# Nanobody variants against a DUF4325 domain

The target is a DUF4325 domain-containing protein from Sphingobacteriaceae.

Target sequence: MDLMISQVIDGNTAIAPSKGESVHEKIKQALIDQETVILDFTGMELMTTAFLNSAIGQLYAEFSTELLRDKLKIKWISQSDAVLLKKVTDTAKIYFANPADFEGNINERING

Starting nanobody, numbered sequentially along the chain: QVQLQESGGGLVQAGGSLRLSCAASGRTSSIDNVGWFRQAPGKEREFVATVFLEDGSAVYADFVKGRFTLSRDNAKNMVYLQMNSLKPEDTAVYYCGANELDLQVINASAYDYWGQGTQVTVSS

Predicted starting complex, target first:
């Protein structure tokens, strides 16, 4: 399944977590249906860690890292957006592996 | 800054095998995966396979599944691409690239670190 972020959120600016939730639900549904997802970053001009955490980071609460490595493919992401996504996915992997250990530190990693 | 160097390319007959190596040096602790791409003359770099350095798991493009095996040796900072059942259409310059994102990134333009490439030529 090809998911173009700009089409899902009907725009090229991805700031609000609520827009991220729309992307999240489409990815989640496809992964539940055992589909491979190609998440296409074409046309995105502005993305925030808040959006990316809502869209992608929260997937680590429901799916294993191994499944996401195999089934979630990233296409046409810019180097600058990849840096943001790295912060989000690194924090999410750690947080959801040991949530009690990270209660006090989650804001520093996501907001930083 | 990560430096990558490929080796192991060469000329082989169709049906043959080669093992490519990618040696990483510098700040290698910052990378999460090493990917292989290939580029035939006049074409763009094409994704081949990625190995995730944490656990050695690998993912492959559909056109190479079953023929290529990717592995890593973290103690030596080496990644190996074993290529079996080679076909003339596998002829290309093979590049290793390093990525700090712990997901498959299939566009080459997102990678910051690349080797110089190693030529693989498969004769019919």
């Amino acid at each position: 399944m090809d998911l173009m972020i700009s089409q899902v959120i009907d725009g090229n600016t991805a700031i609000a977590p609520s827009k991220g939730e729309s992307v999240h639900e489409k990815i989640k549904q496809a992964l539940i249906d055992q589909e491979t997802v190609i998440l296409d970053f074409t046309g995105m001009e502005l993305m925030t860690t808040a959006f990316l955490n809502s869209a992608i980071g929260q997937l680590y609460a429901e799916f294993s890292t191994e499944l996401l490595r195999d089934k979630l493919k990233i296409k046409w992401i810019s180097q600058s957006d990849a840096v943001l996504l790295k912060k989000v996915t690194d924090t999410a992997k750690i947080y959801f592996a040991n949530p009690a250990d990270f209660e006090g530190n989650i804001n520093e990693r996501i907001n930083g | 800054q990560v430096q990558l160097q490929e080796s192991g390319g060469g000329l082989v007959q169709a049906g043959g095998s080669l093992r490519l190596s990618c040696a990483a040096s510098g700040r290698t602790s910052s990378i999460d995966n090493v990917g292989w791409f290939r580029q035939a003359p006049g074409k763009e770099r094409e994704f081949v396979a990625t190995v995730f350095l944490e656990d050695g798991s690998a993912v492959y493009a559909d056109f190479v599944k079953g023929r290529f095996t990717l592995s890593r040796d973290n103690a030596k900072n080496m990644v190996y691409l074993q290529m079996n059942s080679l076909k003339p259409e596998d002829t290309a310059v093979y590049y290793c690239g390093a990525n700090e994102l712990d997901l498959q990134v299939i566009n080459a333009s997102a990678y910051d670190y690349w080797g110089q490439g190693t030529q693989v030529t498969v004769s019919s």

None of these binders has been made or assayed, and all structures and binding effects are computed predictions.

## CDR3 beside the target's K75 and W76

Trial 1 makes the swap N107→D in the binder's CDR3, and predicted affinity increases. The original asparagine rests against the target's W76 and hydrogen-bonds to the backbone of W76 and I77. Aspartate keeps the W76 interactions, gives up the I77 bond and adds contact with the target's K75. Nearby, the binder's I106 now reaches target residues I38 and K73. A negative charge probably suits the neighborhood of the lysine, although no salt bridge is modelled. This variant becomes the parent, the best design so far and the basis for further swaps.

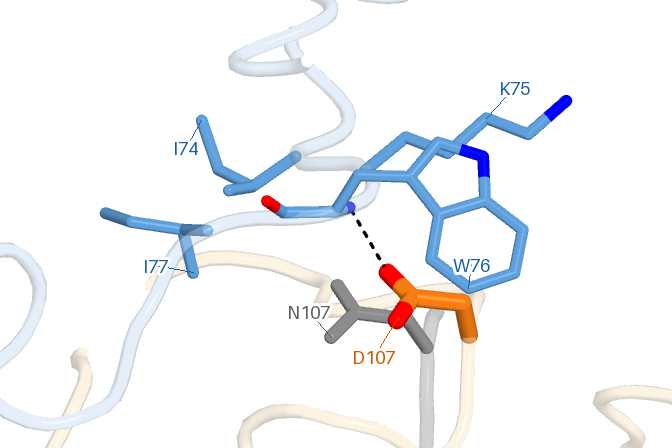
N107→D beside target residues I74, K75, W76 and I77, with the old side chain in gray, the new one in orange and the target's residues in blue. Here and below, any dashes link polar atoms that lie close in one sampled model; the discussion ignores those that don't recur across predictions.

Trial 2 tests D107→V at the same position. The predicted effect is strongly negative. Valine still touches the target's K75, but both the contact with W76 and the hydrogen bond to its backbone disappear. Touching the lysine therefore seems insufficient when the side chain has no charge or polar group. The parent keeps D107.

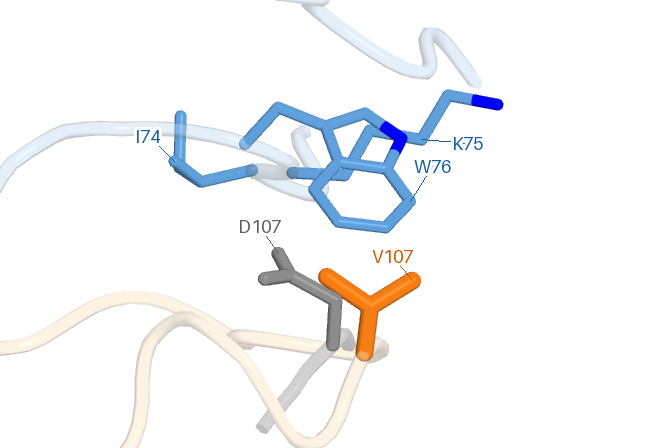
D107→V with target residues I74, K75 and W76.

## CDR2 and the target's R69

In trial 3, F52→E in CDR2 is predicted to be damaging. Both side chains lie against R69, a helix residue of the target, and glutamate forms no salt bridge with it despite the opposite charge. The binder's Q104 also loses its hydrogen bonds to the target backbone at R69 and D70. With the binder's E54 and D55 already close by, another acid may add little while removing useful nonpolar surface. The swap is dropped.

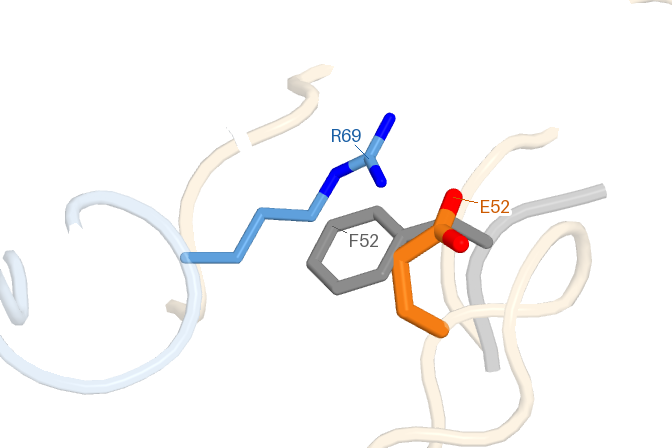
F52→E with the target's R69.

Trial 4 combines F52→D in CDR2 with D107→W in CDR3, and the variant is expected to be a much weaker binder. In the parent, these positions meet the target at R69 and at K75 and W76, respectively. The variant cannot be placed reliably on the target, so its contacts are unknown. Losing a nonpolar ring at 52 or replacing a small acid with a large ring at 107 could each be costly, and the trial does not separate them. Neither swap is kept.

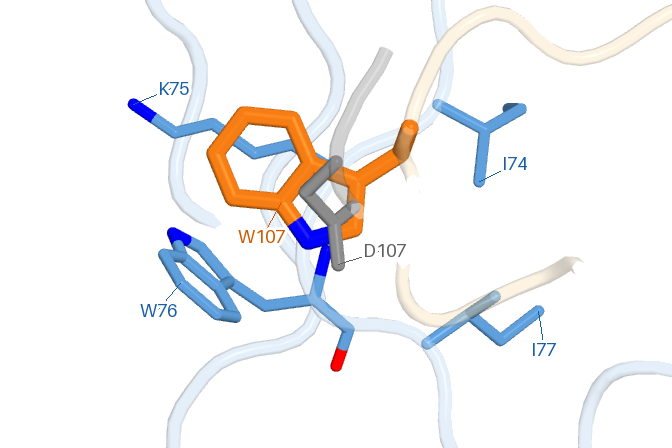
D107→W with target residues I74, K75, W76 and I77, the variant laid onto the parent's pose.

With F52→L in trial 5, predicted affinity rises. Leucine lies against the target's R69, as phenylalanine does. Elsewhere, the binder's V59 gains contact with the target's K73, and its D102 hydrogen-bonds to the target's T89, though it also approaches the like-charged D90. The binder's D32 and D55 no longer sit close to the target acids D90 and E66. A compact nonpolar side chain may let the surrounding loops settle more favorably. L52 joins D107 in the parent.

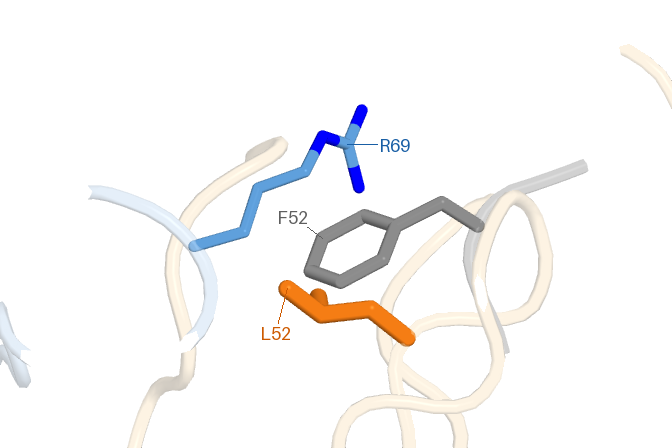
F52→L with the target's R69.

## CDR3 along the target's helices

Trial 6 introduces L101→P in CDR3, which is predicted to be severely damaging. Leucine covers a helical patch of the target formed by A82, L85 and K86, whereas the proline variant has no dependable binding orientation. Proline has less reach, lacks a backbone NH and restricts the loop's shape, any of which could contribute. L101 stays.

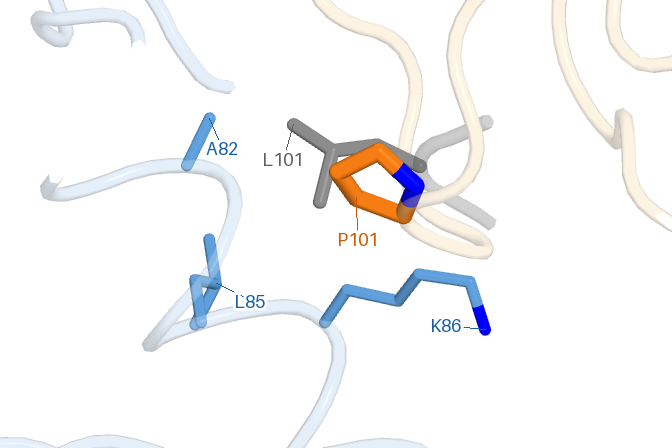
L101→P with target residues A82, L85 and K86.

For trial 7, the swap is A110→H, also in CDR3. Predicted affinity decreases sharply. Alanine only grazes the target's I77, Q79 and A82, while histidine presses against them and hydrogen-bonds to Q79. These added contacts do not explain the loss. One possibility is that the space is too tight for a ring, or that burying a polar group costs more than the new bond returns. The parent retains alanine.

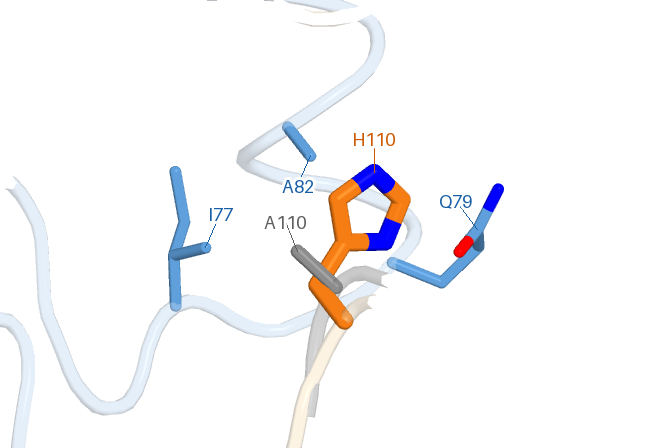
A110→H with target residues I77, Q79 and A82.

Trial 8 makes the CDR3 swap L103→F, and the predicted effect is negative. Leucine sits among the target's L68, L72 and I74, a hydrophobic patch where helix meets strand. Phenylalanine keeps these partners and extends to the target's T89. However, the binder's D102 loses its hydrogen bond to T89, and its I106 loses contact with the target's K73. The larger ring may displace neighboring parts of the loop. The swap is not carried forward.

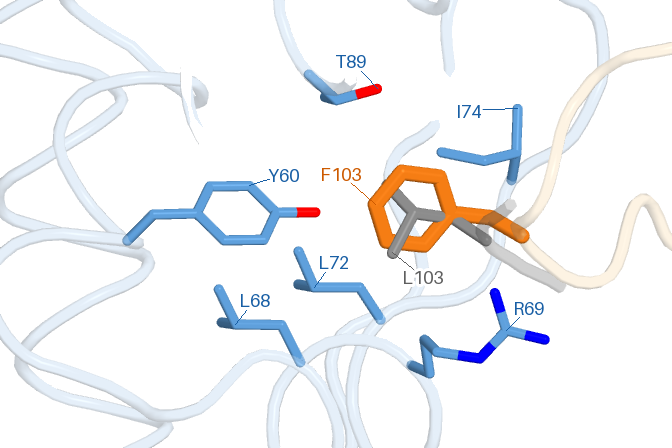
L103→F with target residues Y60, L68, R69, L72, I74 and T89.

## The surfaces around the target's R69 and Q79

Trial 9 returns to CDR2 with L52→M, giving what is expected to be a weaker binder. Methionine touches the target's R69 just as leucine does. The arginine trades a salt bridge with the binder's E54 for one with D102, while the binder's L101 and D102 lose their respective links to the target's A82 and T89. Nonpolar character alone does not appear to be enough, and leucine's branched, less flexible shape may matter. L52 remains.

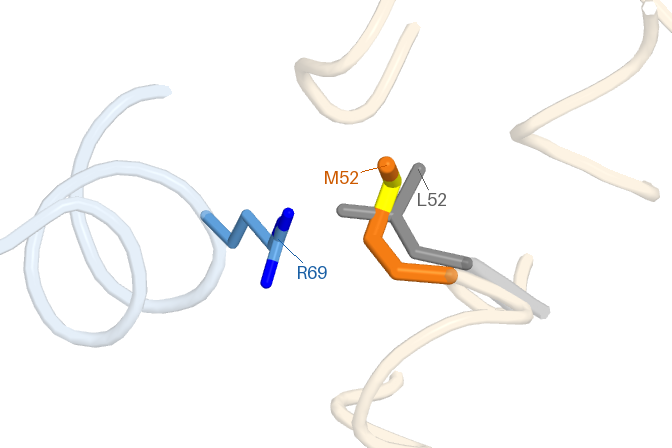
L52→M with the target's R69.

In trial 10, Y111→D in CDR3 causes a large drop in predicted affinity. The parent's Y111 hydrogen-bonds to the target's Q79 through its backbone, which aspartate could in principle also do. Yet no reliable complex emerges for the variant. The contacts leave this unexplained, though the tyrosine ring may support the shape of CDR3 itself. Tyrosine is retained.

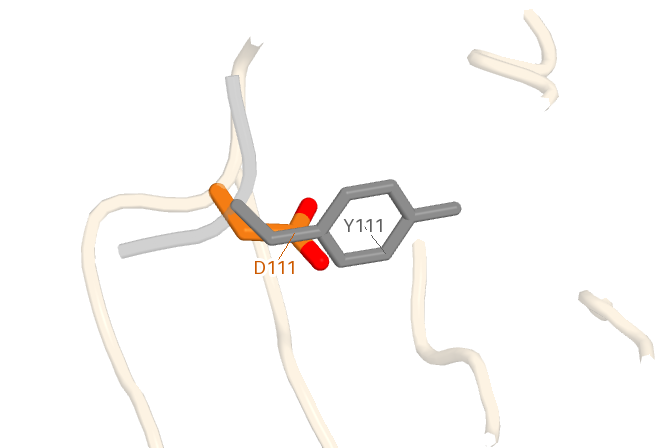
Y111→D, with no target residue near enough to be drawn.

Trial 11 pairs L52→W with D55→E, both in CDR2. Together they are predicted to be tolerated, with essentially no change in affinity. Tryptophan maintains contact with the target's R69, and the longer E55 forms a salt bridge to it where the parent's D55 simply touches it. The binder's D102 also pairs with R69, but E54 ceases to, and V59 loses the target's K73. Gains and losses may cancel, and neither swap can be judged alone. The parent is unchanged.

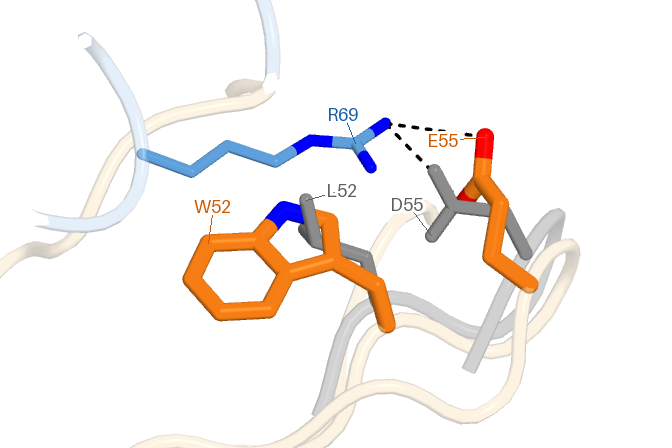
D55→E and L52→W with the target's R69, the parent laid onto the variant's pose.

## The target's K73 strand and adjoining residues

Trial 12 tests Q104→Y in CDR3, and the result is expected to be a far weaker binder. Glutamine hydrogen-bonds to the target's K73, while its backbone pairs with that of the target's I74. Tyrosine preserves the backbone pairing but replaces the K73 bond with simple contact against R69 and K73. The binder's D102, L103 and I106 also lose their respective links to the target's T89, L68 and K73. A bulky ring here probably disturbs the fit of the whole segment. Q104 is kept.

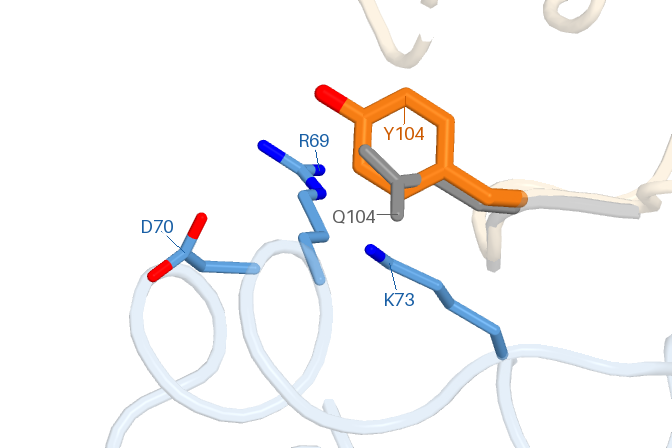
Q104→Y with target residues R69, D70 and K73.

The swap in trial 13 is S57→T in CDR2, and its predicted effect is neutral. Serine makes only glancing contact with the target's R69 and D70, and threonine sits more fully against D70. The extra methyl group seems to find room at this peripheral site without adding much. The parent keeps serine.

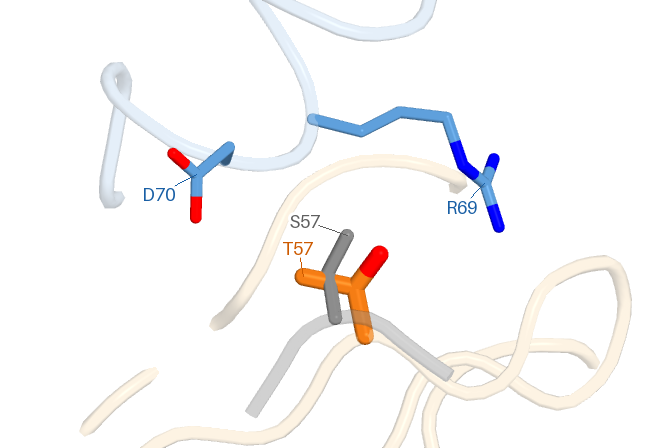
S57→T with target residues R69 and D70.

Trial 14 applies D107→N, restoring the starting residue in CDR3. Predicted affinity falls steeply. Asparagine keeps the W76 interactions and regains the hydrogen bond to the target's I77 backbone, but leaves K75. The binder's I106 loses the target's I38 and K73, and its S109 loses W76. This largely mirrors trial 1. Because the two side chains are so similar in size, the comparison suggests that the charge matters, perhaps by holding the loop against the strand. D107 stays.

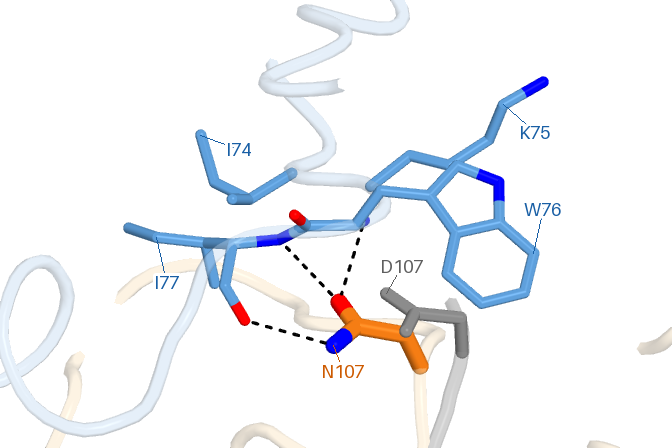
D107→N with target residues I74, K75, W76 and I77.

Trial 15 combines L52→Q in CDR2 with I106→E in CDR3, a pair predicted to be highly damaging. Glutamine preserves the contact with the target's R69. Isoleucine at 106 spans the target's I38, K73 and K75 and pairs with the I74 backbone. Glutamate gains a salt bridge to K75 but gives up the other partners, including the backbone pairing. That exchange is a plausible cause, although the swap at 52 may also contribute. Both are discarded.

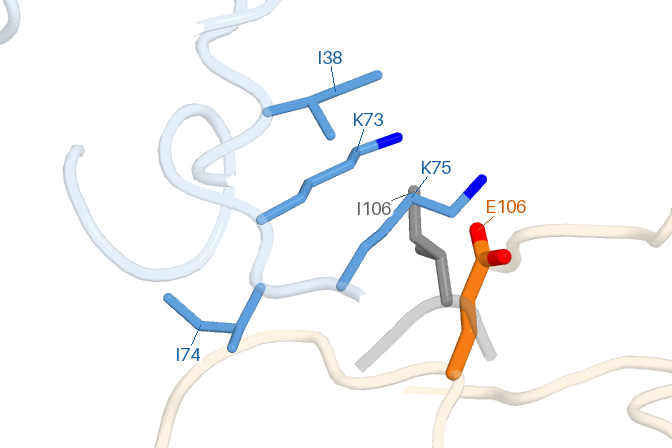
I106→E with target residues I38, K73, I74 and K75.

## Binder positions 32 and 112

Trial 16 joins D32→K in CDR1 with D112→V in CDR3, and the combination is predicted to be advantageous. The parent's D32 forms a salt bridge with the target's R69, whereas lysine has no lasting target contact. At 112, a hydrogen bond to the target's Q79 gives way to valine resting against that residue. R69 also loses the binder's E54 as a salt-bridge partner and gains D102. Removing acids may relieve charge crowding on the binder, but the contacts do not clearly explain the gain, and neither swap is tested alone. Both are carried forward.

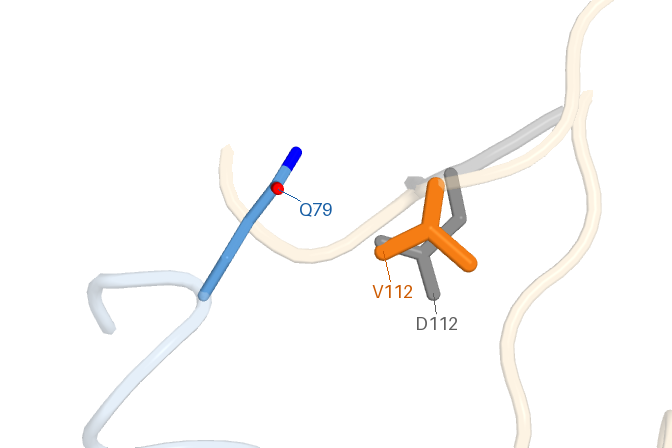
D112→V with the target's Q79.

## What the target favors

The best design overall comes from trial 16 and carries D32→K, F52→L, N107→D and D112→V. It is expected to be a much stronger binder than the starting nanobody, and its interface is modelled with confidence.

Final sequence: QVQLQESGGGLVQAGGSLRLSCAASGRTSSIKNVGWFRQAPGKEREFVATVLLEDGSAVYADFVKGRFTLSRDNAKNMVYLQMNSLKPEDTAVYYCGANELDLQVIDASAYVYWGQGTQVTVSS

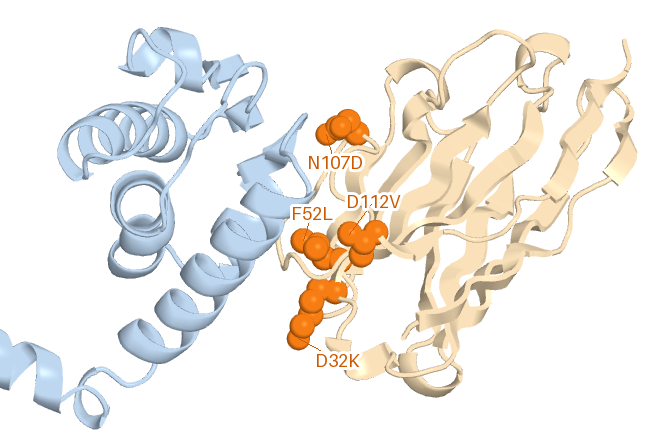
The whole final complex, with the target in pale blue, the binder in pale orange and the side chains that differ from the start as orange spheres.

The predictions favor an interface carried mainly by CDR3, with the backbones of binder positions 104 and 106 paired to the target's I74. Aliphatic side chains suit the nonpolar surfaces: L101 against the target's L85 and K86, L103 against L68 and I74, and I106 across I38, K73 and K75. Glutamine is preferred to tyrosine at 104. Aspartate is the favored residue among those tried at 107, beside the target's K75 and W76. Alanine at 110 and tyrosine at 111 are worth preserving.

Around the target's R69, the predictions favor leucine at binder position 52, with salt bridges supplied by D55 and D102. The latter also pairs with the target's K93. K32 and V112 are supported only as a pair.

The predictions argue against proline at 101, larger rings at 103, 104 and 110, valine or asparagine at 107, glutamate or methionine at 52, and aspartate at 111. Glutamate at 106 is suspect, though it is tested only alongside another swap. On this target, an added hydrogen bond or salt bridge is a poor guide to predicted affinity, and preserving the fit of CDR3 along the strand and helices appears to count for more.